# Mutating a nanobody against a cell wall-binding protein

The target was a cell wall-binding protein, or possibly one domain of it: MSARWIYTQEGQAAFYQEGDSVYTVNGAYAYWVDSGWWYRVPDGQASYYVADTWVYTPNGKSSFYYDS

The starting nanobody, numbered sequentially rather than by an antibody scheme, was: EVQLVESGGGLVQPGGSLRLSCAASGRTISRYTMAWYRQAPGKGRELVAGITIRGSTHYADSVKGRFTISRDNAKNTLYLQMNSLRPEDTAVYYCAAVFGSPSLPRLRDESYWHYWGQGTLVTVSS

Predicted starting complex, target first:
Amino acid sequence: MSARWIYTQEGQAAFYQEGDSVYTVNGAYAYWVDSGWWYRVPDGQASYYVADTWVYTPNGKSSFYYDS
Amino acid sequence: EVQLVESGGGLVQPGGSLRLSCAASGRTISRYTMAWYRQAPGKGRELVAGITIRGSTHYADSVKGRFTISRDNAKNTLYLQMNSLRPEDTAVYYCAAVFGSPSLPRLRDESYWHYWGQGTLVTVSS
């Protein structure tokens, strides 16, 4: 139930996740997480997948990571 | 794209009932949180009722016990059963949808809903 922070590879806070929903640091609703994937709001395009604490593009390029 | 079309509005006497429908097209509503909003003349829109992907419901205090939100994913349709109607329920009623499950406080902010119908007028008058 607590928020999980998500950072760029440079260590800057980019998003936070509450429940299954990912918000920008300014509170804009950006992605919904389902079955290990981030789906873009509002159109539902599968945009990233999560492996361990890292977030990757569909072709495997690392983009973000969750706070430990 | 999701397109939403409301129907079922009309003129009804106090104490009466109406059932509103919101037909969705373009995408299935199975992964959408849905809501009914209303806007009385000269007022802002207010959340009336919401229903999540998993079927959990929320109601404004002013309609709790009188209104029931429901969804039928197979028919791609959202419903609002309105009972014991009062003159203060007079408003244009809007169907709204948002992908996924934003948190409840965010669902009260109309800017978080990305798809809206054109509205259906409900007038409750003796």
């Amino acid at each position: 139930m607590s928020a999980r922070w998500i950072y760029t590879q440079e260590g800057q806070a980019a998003f936070y996740q509450e429940g299954d929903s990912v918000y920008t640091v300014n509170g804009a609703y950006a992605y919904w997480v389902d079955s290990g994937w981030w789906y873009r709001v509002p159109d539902g395009q599968a945009s990233y997948y999560v492996a361990d604490t890292w977030v990757y593009t569909p072709n495997g390029k690392s983009s973000f990571y969750y706070d430990s | 794209e999701v397109q939403l079309v409301e129907s079922g509005g009309g003129l009804v006497q106090p104490g009466g009932s109406l059932r509103l429908s919101c037909a969705a097209s373009g995408r299935t509503i199975s992964r959408y949180t849905m809501a009914w909003y209303r806007q009385a003349p000269g007022k802002g829109r207010e959340l009336v009722a919401g229903i999540t992907i998993r079927g959990s419901t929320h109601y404004a205090d002013s309609v709790k016990g009188r209104f029931t939100i429901s969804r039928d994913n197979a028919k791609n349709t959202l419903y609002l059963q309105m009972n014991s109607l009062r003159p203060e329920d007079t408003a244009v009623y809007y169907c709204a949808a948002v992908f996924g499950s934003p948190s409840l406080p965010r669902l009260r902010d109309e800017s978080y809903w990305h798809y809206w119908g054109q509205g259906t007028l409900v007038t409750v008058s003796s």

All structures and binding effects described here were computed, not measured.

## 1. S103R/Y112L/H114D

In the binder's CDR3 loop, S103 made a backbone hydrogen bond to target Y23, Y112 touched target Y29 and hydrogen-bonded to the target's G27 backbone, and H114 rested on target P42. Predicted binding with S103R/Y112L/H114D worsened relative to the starting design, which remained the baseline. The mutant could not be placed reliably on the target, and no single mutation could be blamed.

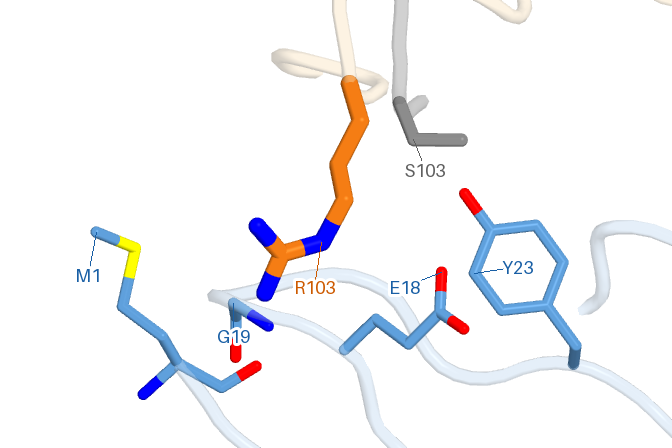
S103R overlaid on the baseline pose near target E18 and Y23, with the old side chain gray, the new one orange and target residues blue. Each close-up shows one of several predicted models, with close polar atoms joined by dashes; some don't hold up in repeat predictions, and the text doesn't count them.

## 2. I53T/W113Y/H114D

Binder I53, in CDR2, lay against target W32; in CDR3, W113 had no steady partner and H114 touched target P42. Carrying I53T/W113Y/H114D, the binder formed a weaker predicted interaction than the baseline. No dependable pose emerged. More polar side chains may have suited the tryptophan and proline surfaces poorly.

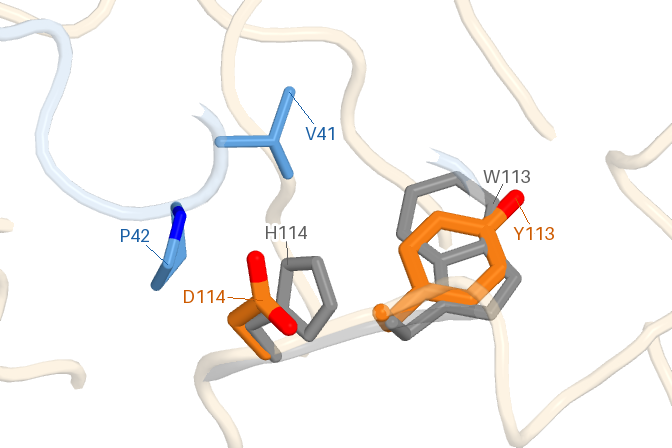
H114D and W113Y overlaid on the baseline pose near target V41 and P42.

## 3. I53V/R54Y/F99Y

Binder I53 touched target W32, while its neighbor R54 had no lasting contact. In CDR3, F99 packed against target W32, Y39, P42 and G44 and made a backbone hydrogen bond to target Y29. Against the baseline, I53V/R54Y/F99Y had a large predicted advantage and became the new baseline.

V53 and Y99 kept their predecessors' contacts. Y54 packed against target W32 and hydrogen-bonded to it and to target D20, while binder R106 gained a hydrogen bond to the target's G27 backbone. Tyrosine's pairing of ring and hydroxyl plausibly helped at 54, although that mutation was never tested alone.

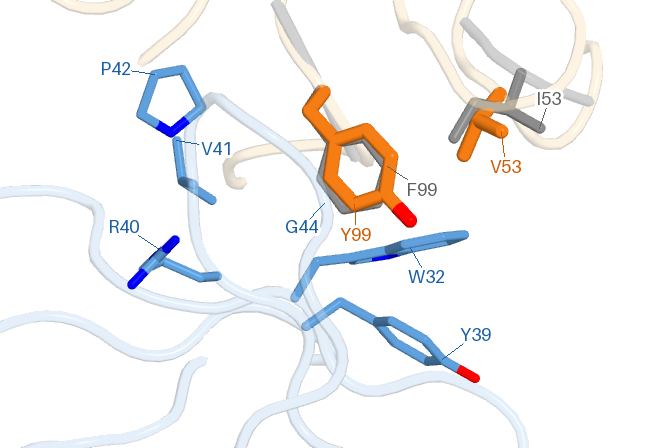
F99Y and I53V beside target W32, Y39, P42 and G44.

## 4. G100I

Binder G100, in CDR3, only grazed target Y29 and W32. Modelled binding with G100I worsened sharply. The mutant had no trustworthy pose. A branched side chain may not have fitted near these rings, or the loop may have needed glycine's backbone freedom.

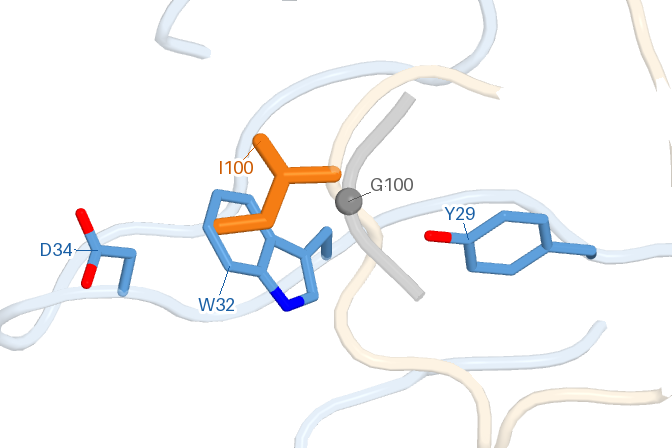
G100I overlaid on the baseline pose near target Y29, W32 and D34.

## 5. R106N

Binder R106, in CDR3, formed a salt bridge with target E18, lay against target Y23, and hydrogen-bonded to the target's Y16, Y23 and G27 backbone. Carrying R106N, the binder was predicted to interact far more weakly than the baseline. Its placement was uncertain, but short, neutral asparagine probably supplied neither the reach nor the charge to engage E18.

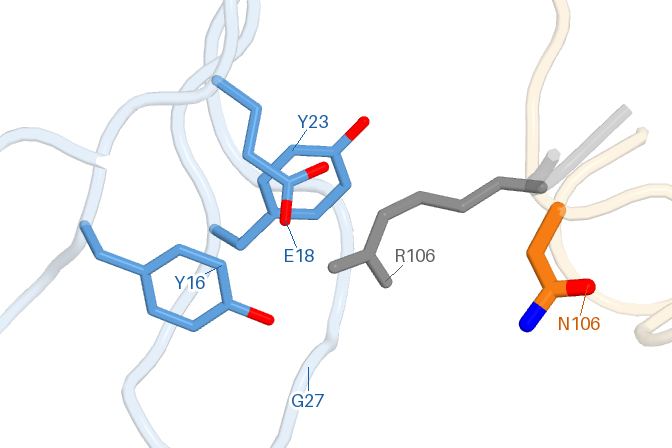
R106N overlaid on the baseline pose near target Y16, E18, Y23 and G27.

## 6. Y54N/H114M/Y115L

Binder Y54 engaged target D20 and W32, while H114 and Y115 in CDR3 both touched target P42. Between Y54N/H114M/Y115L and the baseline, the computed advantage went heavily to the baseline. M114 still reached P42, but N54 and L115 had no steady contacts. Losing either aromatic ring, or both, could explain the decline.

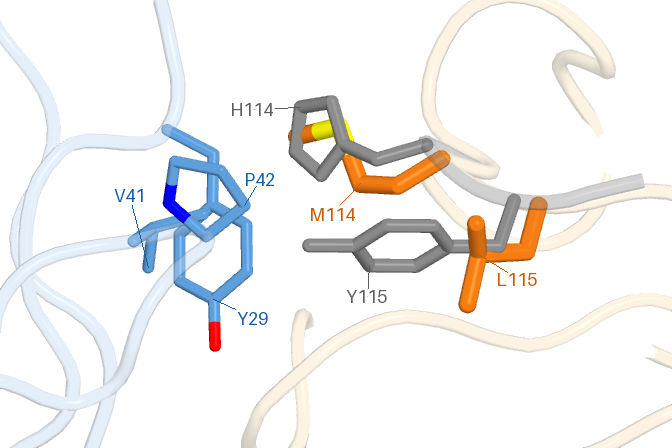
H114M and Y115L beside target Y29, V41 and P42.

## 7. R31L

Binder R31, in CDR1, leaned on target W32 and formed a salt bridge with target D34. Predicted binding with R31L worsened greatly. Leucine still touched W32, but the salt bridge disappeared, as did binder Y115's contact with target P42. Nonpolar packing apparently could not substitute for the charge pair.

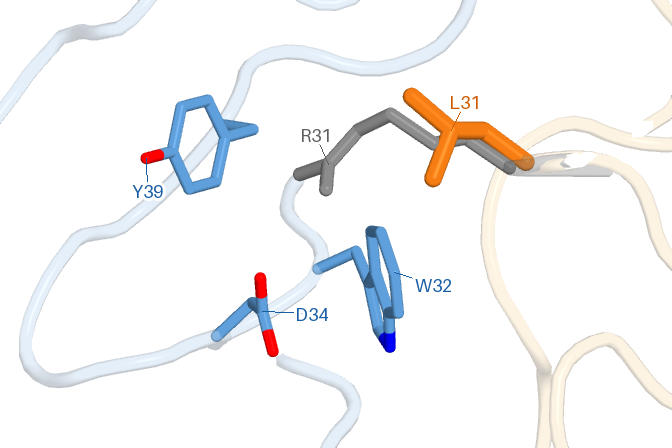
R31L beside target W32, D34 and Y39.

## 8. V53T

Binder V53 sat against target W32. With V53T, the modelled interaction was weaker than the baseline's. Threonine kept that contact, while binder Y115 lost touch with target P42. Threonine resembles valine in shape but has a hydroxyl in place of a methyl, so the tryptophan probably favored a nonpolar neighbor, consistent with mutant 2.

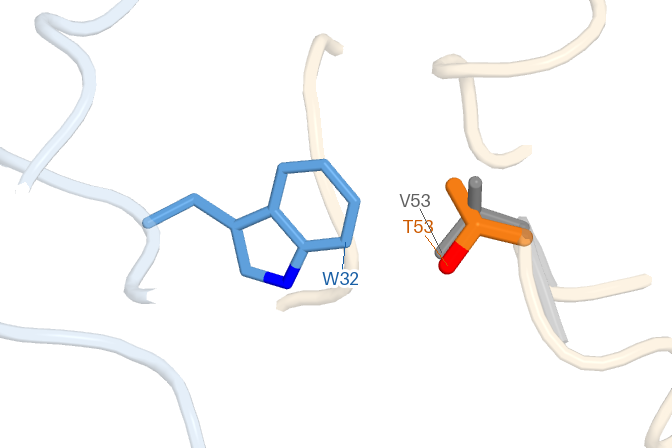
V53T beside target W32.

## 9. Y99F

Binder Y99 nestled among target W32, Y39, P42 and G44, with a backbone hydrogen bond to target Y29. Compared with the reversion Y99F, the baseline had the predicted advantage. Phenylalanine made the same contacts. This isolated a benefit from tyrosine's hydroxyl, but the contacts did not explain it.

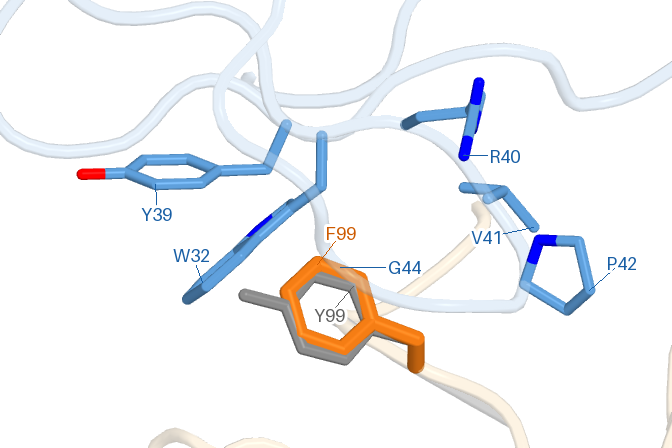
Y99F beside target W32, Y39, P42 and G44.

## 10. Y99V

The ring of binder Y99 spanned the target patch from W32 to P42. Computed binding with Y99V fell steeply. No reliable pose was found; valine was probably too small to cover the surface that either aromatic residue had reached.

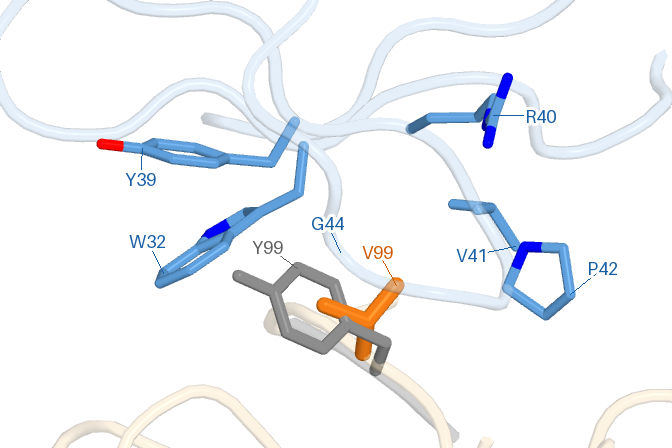
Y99V with target W32, Y39, P42 and G44.

## 11. H58A/P102V/Y112M

Binder H58, in CDR2, had no stable contact. In CDR3, P102 touched target Y29, and Y112 touched target Y23 and Y29 while hydrogen-bonding to the target's G27 backbone. Carrying H58A/P102V/Y112M, the binder formed a stronger predicted interaction than the baseline, and all three mutations were carried forward.

V102 and M112 both packed against target Y29, while A58 still lacked a partner. Hydrogen bonds were lost from binder 112 and R106 to target G27, from R106 to target Y16, and from binder S103 to target Y23. A better nonpolar fit around Y29 may have outweighed these losses, but the contacts alone did not account for the gain.

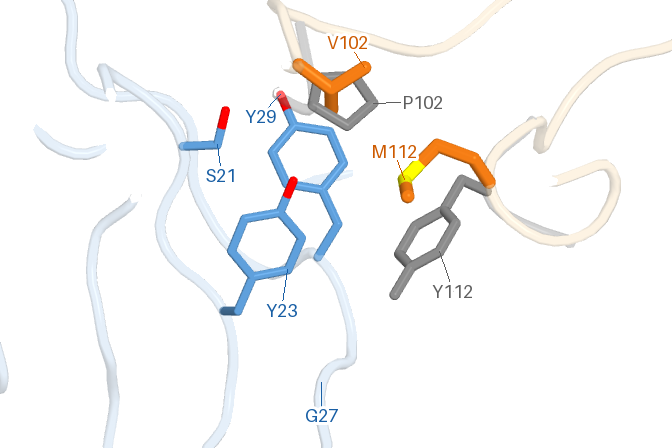
Y112M and P102V beside target S21, Y23, G27 and Y29.

## 12. S101H/V102P/R106D

In CDR3, S101 made backbone hydrogen bonds to target S21 and Y29, V102 touched target Y29, and R106 engaged target E18 and Y23. Set against S101H/V102P/R106D, the baseline came out far ahead in predicted binding.

H101 and P102 preserved their positions' contacts, and binder S103 regained its bond to target Y23. However, D106 had no steady partner and binder M112 left target Y29. Putting a negative charge near target E18 was the likeliest cause, given mutant 5, though it was not isolated.

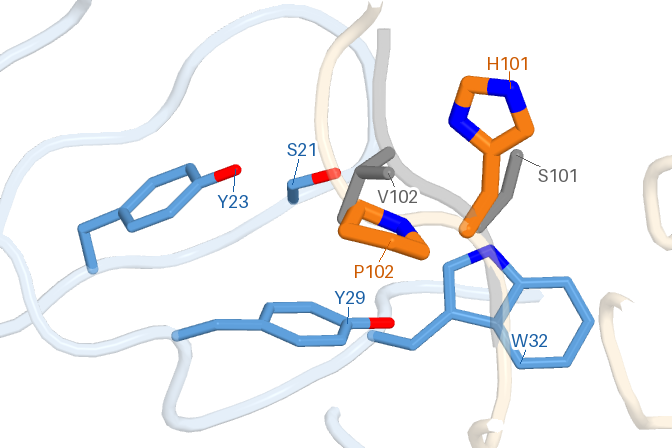
S101H and V102P beside target S21, Y23, Y29 and W32.

## 13. Y99F/V102P/M112Y

Binder Y99 occupied the patch around target Y39, while binder V102 and M112 touched target Y29. Expected binding with Y99F/V102P/M112Y, all reversions to starting residues, worsened.

F99 and P102 kept their positions' contacts, and Y112 touched target Y29 and bonded to target G27 again. Binder R31, S103 and R106 also recovered contacts with target Y39, Y23 and Y16, respectively. Added contacts thus did not guarantee a better prediction. Y99F had been unfavorable alone and may have contributed.

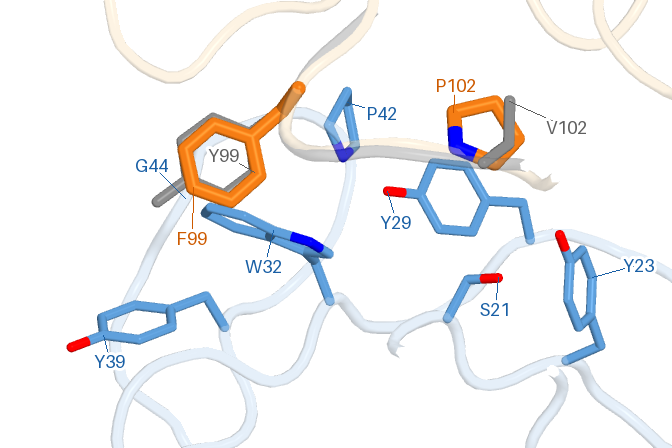
Y99F and V102P beside target Y29, W32, Y39 and P42.

## 14. S101W

Binder S101 held target S21 and Y29 through backbone hydrogen bonds. Carrying S101W, the binder was predicted to interact more strongly than the baseline, and it became the new baseline.

W101 kept those bonds and added packing against target G19, D20, S21 and W32. Binder Y54 also settled against target D20, while binder S103 lost a hydrogen bond to target E18. Backbone bonds need no particular side chain, so the large indole ring probably covered extra surface without disturbing them.

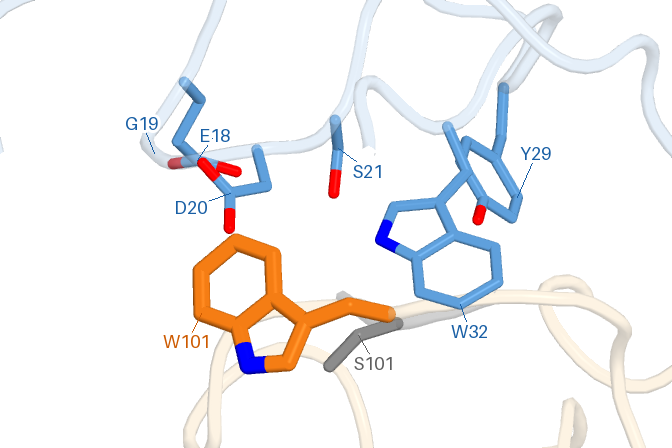
S101W beside target G19, D20, S21, Y29 and W32.

## 15. Y99Q

Binder Y99 still lay against target W32, Y39, P42 and G44. Between Y99Q and the baseline, the prediction strongly favored the baseline. The mutant could not be positioned with confidence. Flexible, polar glutamine presumably lacked the broad, flat face this patch needed.

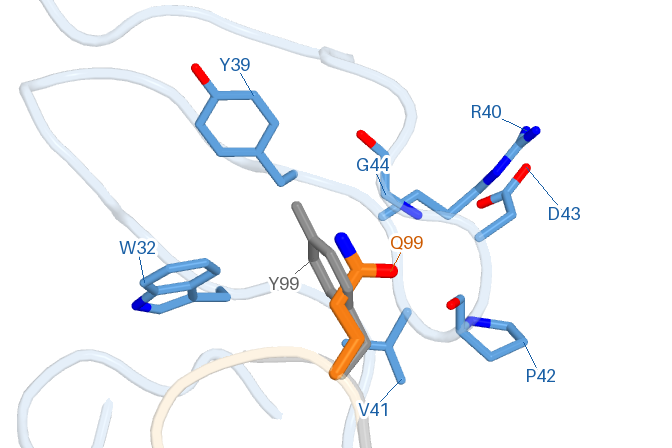
Y99Q overlaid on the baseline pose near target W32, Y39, P42 and G44.

## 16. Y32V/Y99V/W101S

Binder Y32, in CDR1, only brushed target P42, whereas binder Y99 and W101 packed around target W32 and nearby residues. Modelled binding with Y32V/Y99V/W101S worsened greatly. No dependable pose resulted. Mutants 10 and 14 suggested that removing the rings at 99 and 101 was enough to explain this, leaving the effect of Y32V unknown.

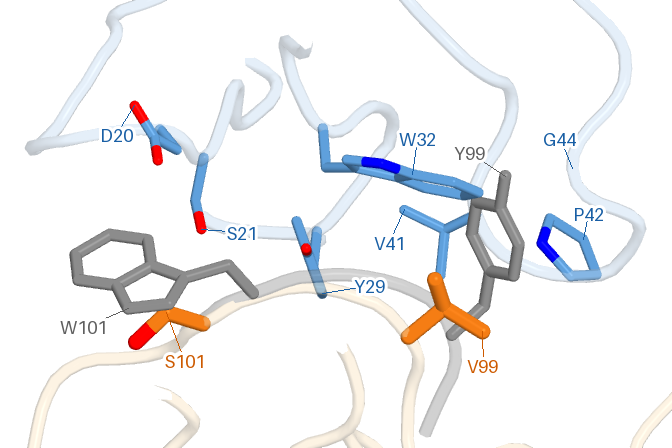
W101S and Y99V with target D20, S21, Y29, W32 and P42.

## 17. R106G

Binder R106 paired with target E18 and both touched and hydrogen-bonded to target Y23. With R106G, the computed interaction was far weaker than the baseline's. The binder's placement was unresolved. Like asparagine and aspartate, glycine lacked arginine's long, positive side chain, the likely common cause.

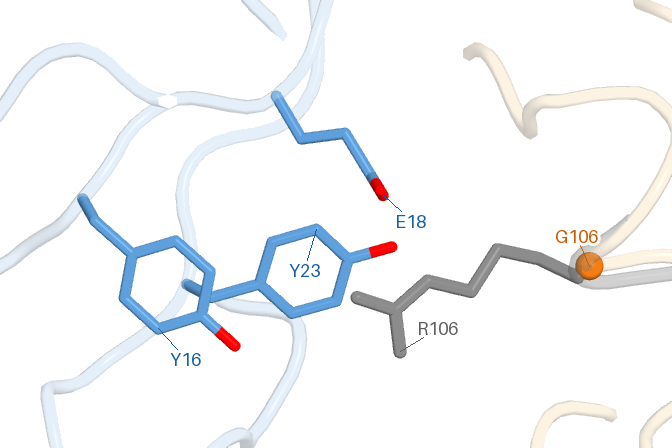
R106G overlaid on the baseline pose near target Y16, E18 and Y23.

## 18. R31V/G100S/S103K

Binder R31 engaged target W32 and D34. Binder G100 lightly touched target Y29 and W32, and binder S103 skimmed target M1 and E18. Against R31V/G100S/S103K, the baseline held a large predicted advantage. The mutant gave no reliable pose. Losing the D34 salt bridge and crowding position 100 would fit mutants 7 and 4, but the effects could not be separated.

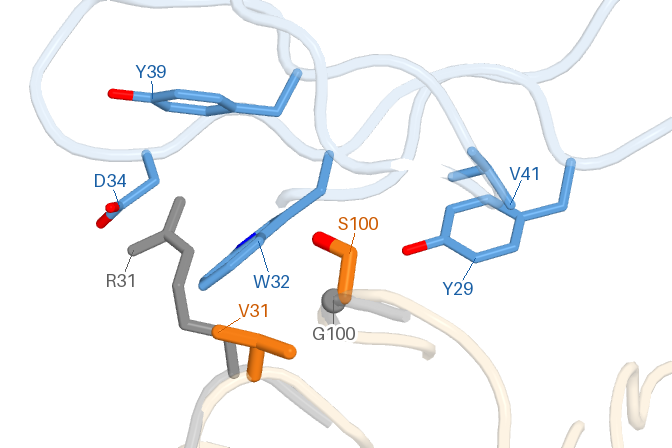
R31V and G100S with target Y29, W32, D34 and Y39.

## What the predictions favored

The best design was mutant 14, which carried I53V/R54Y/H58A/F99Y/S101W/P102V/Y112M and was predicted to bind far better than the start: EVQLVESGGGLVQPGGSLRLSCAASGRTISRYTMAWYRQAPGKGRELVAGITVYGSTAYADSVKGRFTISRDNAKNTLYLQMNSLRPEDTAVYYCAAVYGWVSLPRLRDESMWHYWGQGTLVTVSS

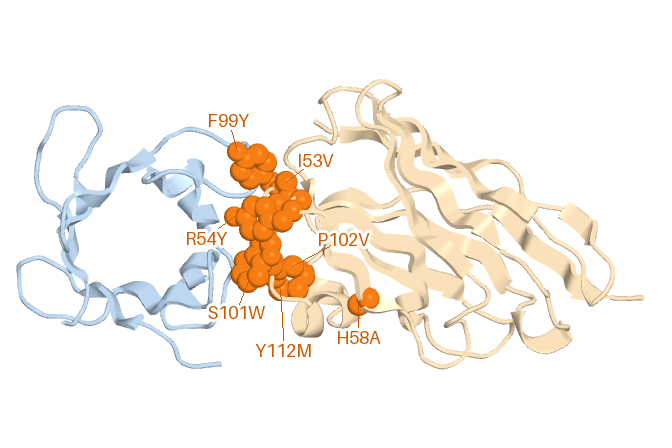
The final complex, with the target pale blue, the binder pale orange and side chains that differ from the start as orange spheres.

Its confidently modelled interface centered on two target rings. Binder R31, V53, Y54, Y99 and W101 gathered around target W32, while binder V98, V102 and M112 covered target Y29. Elsewhere, binder H114 touched target P42, and binder R27 hydrogen-bonded to the target's D43 backbone.

The predictions favored arginine at binder positions 31 and 106, opposite the target's acidic D34 and E18. They favored an aromatic ring at 99, with tyrosine ahead of phenylalanine, along with tryptophan at 101, a nonpolar residue at 53 and glycine at 100. Tyrosine at 54, valine at 102 and methionine at 112 also appeared suitable, though their support came only from combined mutations.

The changes to avoid, by these predictions, were removing either arginine, replacing the ring at 99 with a small or flexible polar side chain, adding bulk at 100, and placing a polar group at 53 against target W32.